The target is a DNA-binding response regulator from an Elusimicrobiota bacterium, or possibly one domain of it: MSYRILAIRSDPALERLLSACAQTGGYELRVVPTASQGLEELLHRRPDLVVVELRLPDLDGLAWLQIIRQTKEGRGLPVIVASRRSSEEGMIQAFDLAADDYIAFGGCDEGEVSARIRAVLRRRYDVEELRSDVMERGPVALDPGRHVCRVRGKSVELRPREFELLEILMRKAGRVLNRAYLLEGAWGMSRTADTRAVDVTVSRLRRALGRRAGLRIETVARFGYRFRT

The starting design is an 88-residue minibinder: HSPRKFYKQLIKAFLRMIKRQKKHVKLTRRQARAYRALRQAVEEDDARGDDDDDEDPEIVAARRRAFLAAFDVFARSYRRAKEKRARQ

The site is a largely helical patch of the target, with a hydrophobic centre formed by L39, L42, L43, L59 and I67. Around it lie the acidic residues E40, D58 and D60 and a polar stretch from Q70 to E73. The binder meets this surface with its first and third helices.

All structures and outcomes described here come from computation, and none has been measured at the bench. Each mutant is compared with the baseline, the best design up to that point.

## Mutant 1: D72E

In the binder's third helix, D72 sits near the like charge of target D58. Lengthening it to glutamate is predicted to be neutral. E72 just brushes target S36 and is no longer close to D58, so that repulsion probably costs little. The binder keeps D72.

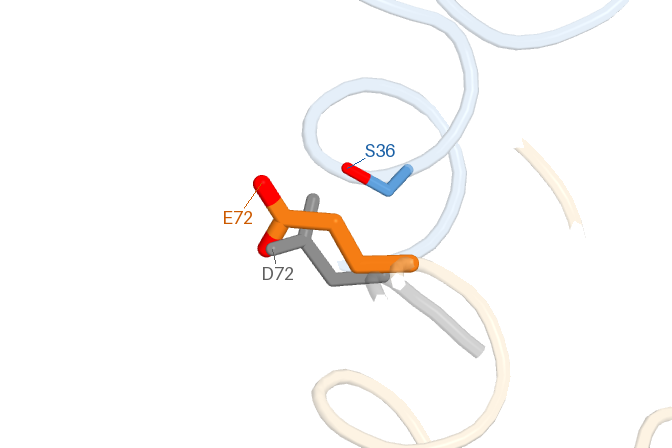
D72E beside target S36, with the old side chain in gray, the new one in orange and target residues in blue. Each close-up shows one of several predicted models, with close polar atoms joined by dashes; the text goes by what most predictions agree on, which may be fewer bonds.

## Mutant 2: A13G

Binder A13, in the first helix, rests against target I67 and Q70. With glycine here, the modelled interaction gets weaker, and the mutant cannot be placed reliably on the target. Losing the methyl group probably removes a close contact and loosens the helix, since glycine favors a flexible backbone. Alanine stays.

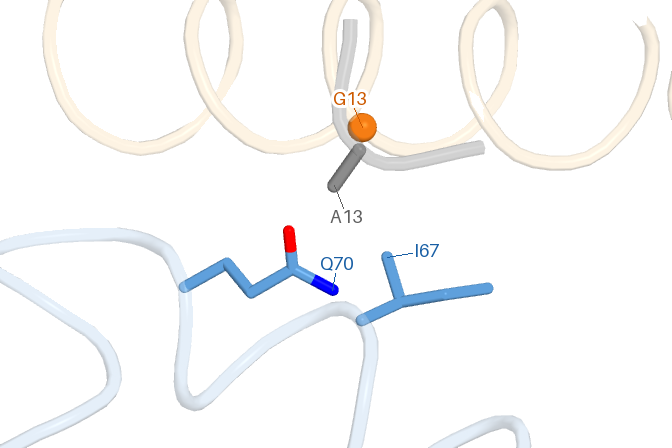
A13G laid onto the earlier design's pose, with target I67 and Q70.

## Mutant 3: R16H

One turn along, binder R16 donates a hydrogen bond to target Q70. Histidine in its place leaves the ranking essentially unchanged. The shorter side chain only grazes Q70, which suggests that the hydrogen bond adds little, as is common where water competes for both partners. R16 is retained.

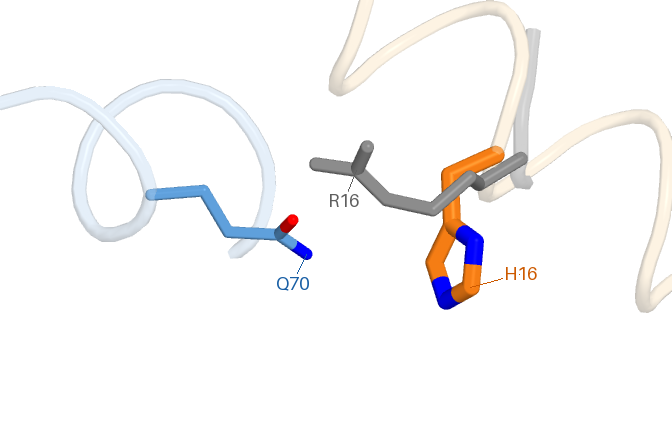
R16H next to target Q70.

## Mutant 4: R79K

From the third helix, binder R79 lies against target P57 and D58 and hydrogen-bonds to the P57 backbone. The lysine mutant performs on a par with the baseline in silico. K79 touches only P57, without the hydrogen bond, and binder L68 loses contact with target L43. These interactions appear dispensable, but the mutation brings no advantage and is dropped.

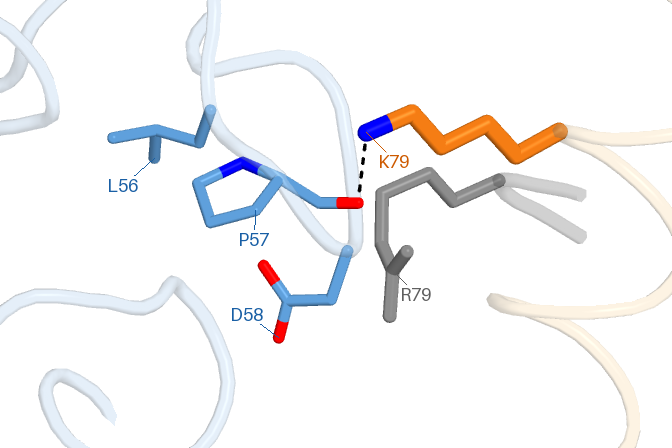
R79K with target L56, P57 and D58.

## Mutant 5: F6T

The ring of binder F6, in the first helix, nestles among target L42, T71 and E73. Replacing it with threonine is predicted to be deleterious, and the binding mode becomes uncertain. A short, partly polar side chain probably cannot fill the space that the ring occupies. The baseline is unchanged.

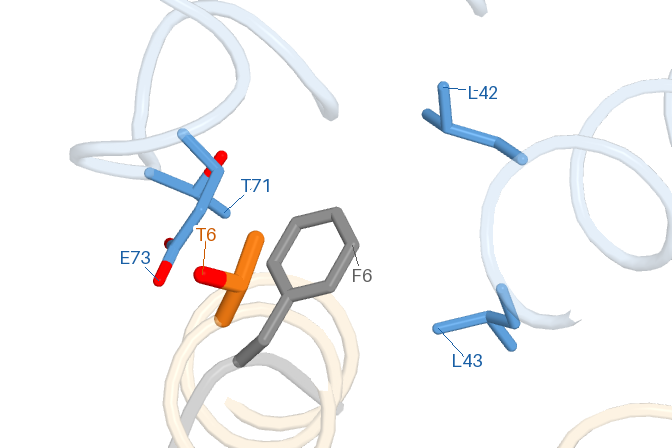
F6T laid onto the earlier design's pose, with target L42, L43, T71 and E73.

## Mutant 6: S2V

Binder S2 lies in the N-terminal loop, in faint contact with target E73. Valine is expected to have little effect on affinity. V2 does reach target L43, but a hydrophobic contact made from a presumably mobile terminus may be too loosely held to matter. Serine remains.

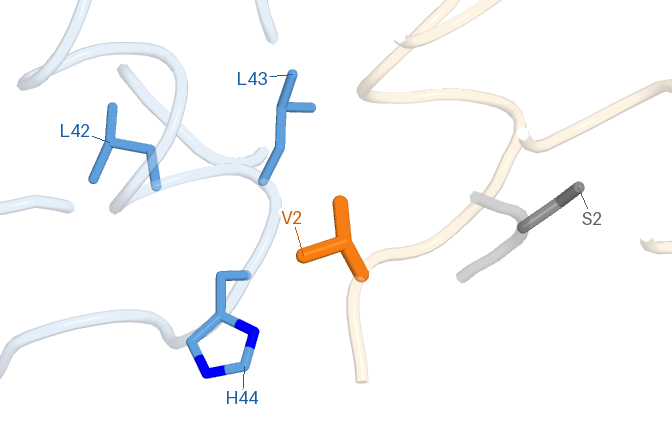
S2V with the old binder laid onto the new pose, near target L42, L43 and H44.

## Mutant 7: L68R

In the third helix, binder L68 touches target L39 and L43 as well as the acidic E40. The arginine mutant ranks better and becomes the baseline.

R68 itself makes only glancing contact with E40, but the surrounding interface readjusts. Binder F14 gains target L39, M17 gains Q66 and F71 gains A35, while binder L10 leaves target L43 and I68, and R64 also leaves L43. The benefit may come from placing a positive charge near E40, from this repacking, or from both.

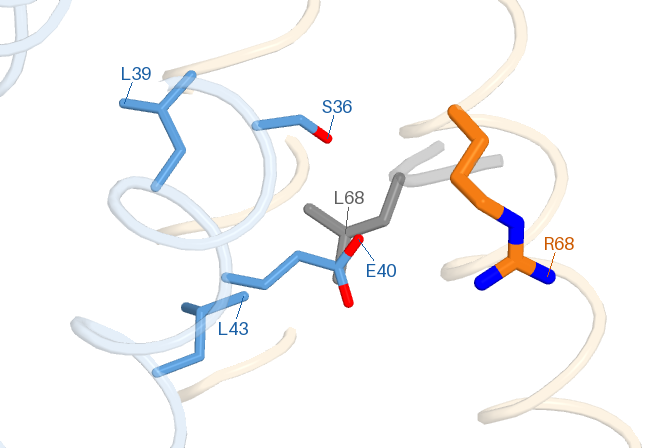
L68R with target S36, L39, E40 and L43.

## Mutant 8: F6Y

In the new baseline, binder F6 contacts target L43 in addition to L42, T71 and E73. Tyrosine, which adds only a hydroxyl, is expected to reduce affinity sharply, and no dependable pose emerges. The recess may lack room for the hydroxyl or a partner to replace the water it must shed. Together with the threonine result, this suggests that both shape and nonpolar character matter. F6 is kept.

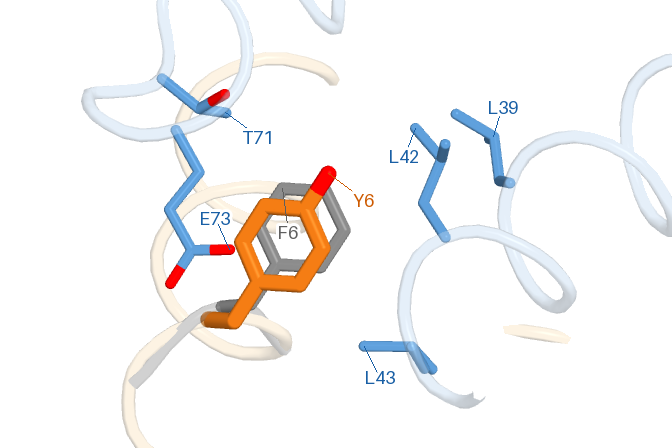
F6Y among target L39, L42, L43, T71 and E73.

## Mutant 9: F67M

Binder F67, in the third helix, now leans on target L39 and E40. Methionine is predicted to be beneficial, and the mutation is carried forward with L68R. M67 only skims target L43, while binder L10 regains its contact with that leucine. A slimmer, flexible side chain may let its neighbours settle more comfortably than a rigid ring does.

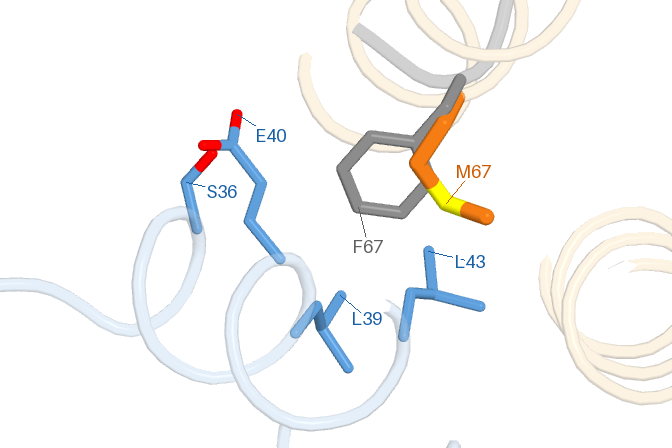
F67M with target S36, L39, E40 and L43.

## Mutant 10: R68P

Binder R68 sits at the edge of contact with target E40. With proline in its place, the mutant underperforms by a wide margin in silico.

P68 lies against E40, but the pose shifts. Binder P3 and R4 move onto target L43, F6 trades L43 for G74, and Q9 loses both its contact with T71 and its hydrogen bond to the K72 backbone. Proline removes the positive charge and has no amide hydrogen to sustain the helix, so distortion of the third helix plausibly spreads across the interface. Arginine stays.

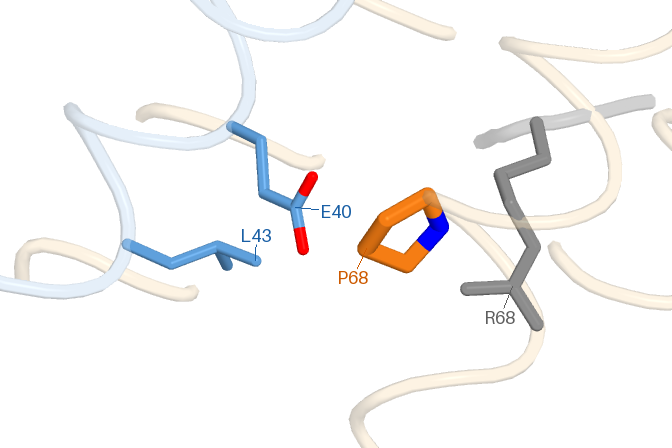
R68P with target E40 and L43.

## Mutant 11: F74Y

Further along the third helix, binder F74 covers target L59, A63 and I67. On changing it to tyrosine, the modelled interaction gets stronger, and Y74 joins the baseline.

The ring keeps L59 and I67 but leaves A63, and binder M67 now sits firmly against target L39 and L43. No hydrogen bond to the target appears for the hydroxyl, so the contacts do not fully explain the gain. A small adjustment in how the helix lies may contribute.

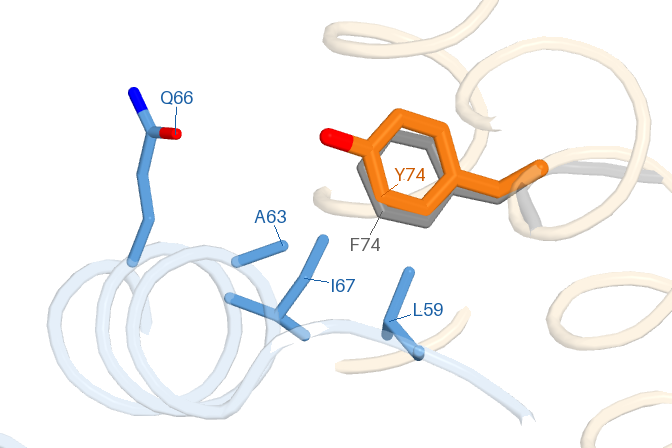
F74Y with target L59, A63, Q66 and I67.

## Mutant 12: Y7V

Binder Y7, in the first helix, lies against target L43. The valine mutant outperforms the baseline in silico and replaces it. V7 preserves the L43 contact, and binder R64 returns to that leucine as L10 withdraws from it. A compact aliphatic group seems sufficient here, and removing the bulky ring may ease crowding around L43.

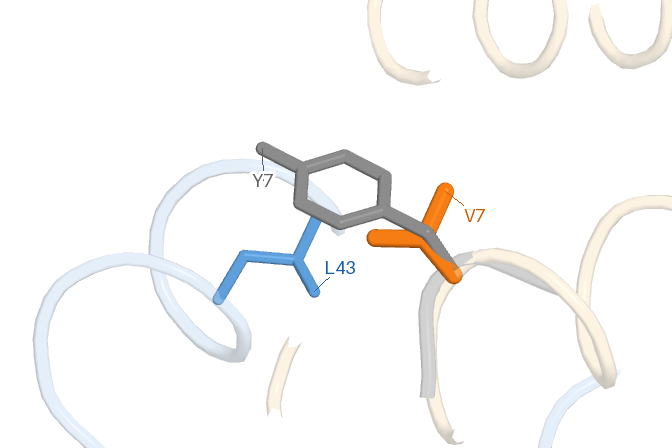
Y7V against target L43.

## Mutant 13: A75L

The methyl group of binder A75, in the third helix, meets target L59. Enlarging it to leucine is predicted to be strongly deleterious.

L75 touches both D58 and L59, and the backbone of binder S2 gains a hydrogen bond to target E73, but binder F71 loses target A35 and D58. The larger side chain probably acts as a wedge, displacing F71 while pressing nonpolar atoms against a carboxylate. A75 is retained.

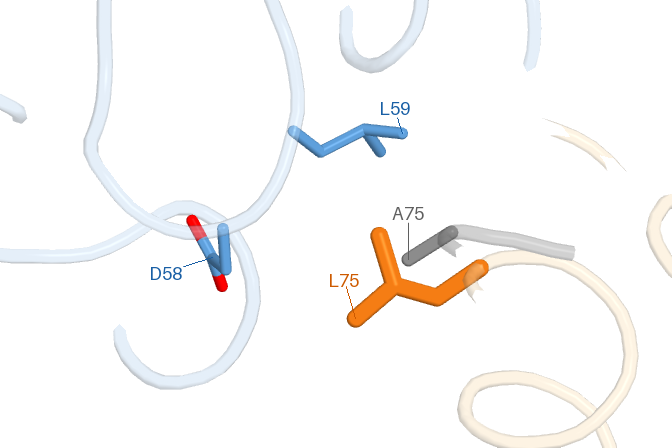
A75L with target D58 and L59.

## Mutant 14: F14Y

From the first helix, binder F14 spans target L39 and I67. The tyrosine mutant ranks much worse, and its position on the target is poorly defined. Neither aliphatic neighbour can hydrogen-bond to a hydroxyl, so burying one here is probably costly. The same substitution is favored at position 74, which shows how much its effect depends on the surroundings. F14 stays.

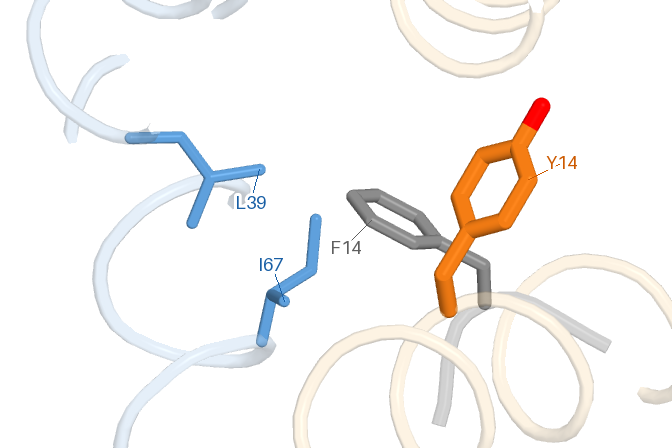
F14Y with target L39 and I67.

## Mutant 15: L38A

Binder L38 belongs to the second helix and has no persistent contact with the target. Trimming it to alanine is predicted to be neutral. A38 is likewise out of reach of the target, which probably explains the indifference, although the result says little about the binder's own stability. Leucine is kept.

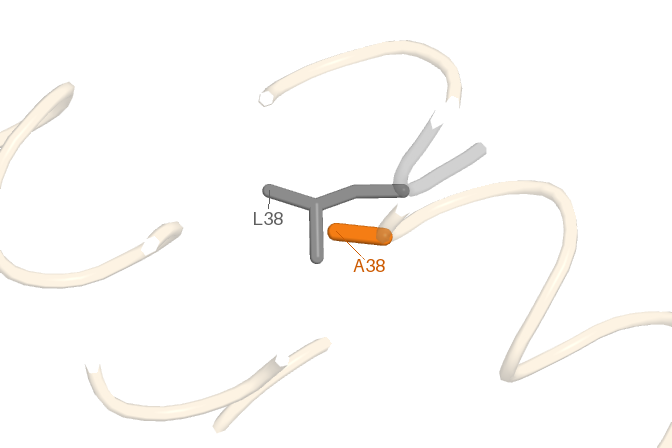
L38A, with no target residue close enough to be drawn.

## Mutant 16: V7I

Binder V7 rests on target L43. Isoleucine, one carbon larger, ranks level with it. I7 makes the same contact, suggesting that either branched aliphatic residue covers L43 adequately without the bulk of tyrosine. The baseline keeps valine.

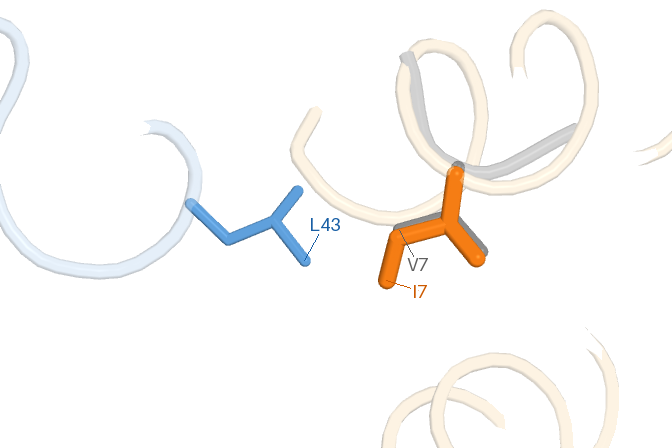
V7I against target L43.

## Mutant 17: F6H

Binder F6 remains seated among target L42, L43, T71 and E73. Histidine is expected to reduce affinity severely, and the complex cannot be modelled with confidence. Its ring is flat but smaller and more polar than a phenyl group. As with threonine and tyrosine, the likely problem is an altered shape combined with polar atoms beside the target's leucines. Phenylalanine stays.

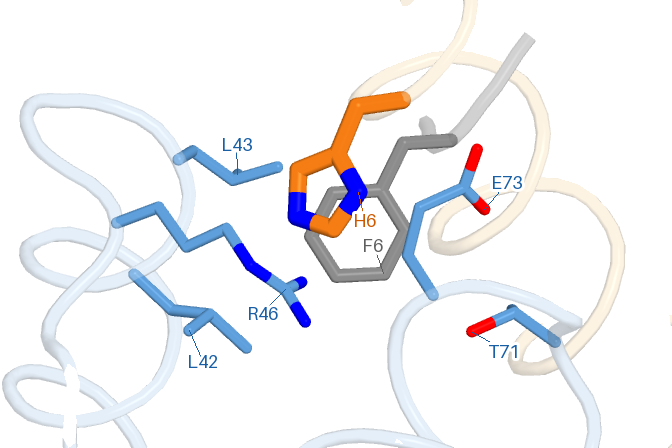
F6H with target L42, L43, R46, T71 and E73.

## The resulting design

The best design overall is mutant 12, which carries Y7V/F67M/L68R/F74Y: HSPRKFVKQLIKAFLRMIKRQKKHVKLTRRQARAYRALRQAVEEDDARGDDDDDEDPEIVAARRRAMRAAFDVYARSYRRAKEKRARQ

It ranks far better than the starting design, and its interface is predicted with confidence. In this model, binder R64 and R68 both form salt bridges with target E40.

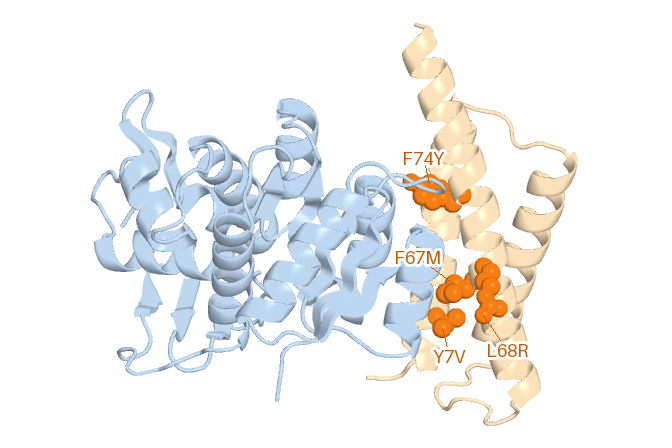
The final complex, with the target in pale blue, the binder in pale orange and the side chains that differ from the start as orange spheres.

## What this target wants from a binder

The predictions favor a closely fitted nonpolar core. On the binder's first helix, that means phenylalanine at position 6 among target L42, L43, T71 and E73, phenylalanine at 14 across L39 and I67, and alanine at 13 against I67 and Q70. On the third helix, they favor tyrosine at 74 over target L59 and I67, with a small alanine beside it at 75. Around target L43, valine or isoleucine at 7 and methionine at 67 are preferred to the original aromatic rings.

At the rim, the models favor arginine at binder position 68, facing target E40. Binder Q9, L10, M17, R64, F71, Y78 and K82 also support the modelled interface, Y78 and K82 through polar contacts with target D60, but their preferences are untested. Positions 2, 16, 38, 72 and 79 tolerate the substitutions tried without gaining from them.

The changes to avoid, according to these predictions, are polar groups at positions 6 and 14, added bulk at 75, and the helix-weakening residues glycine at 13 and proline at 68.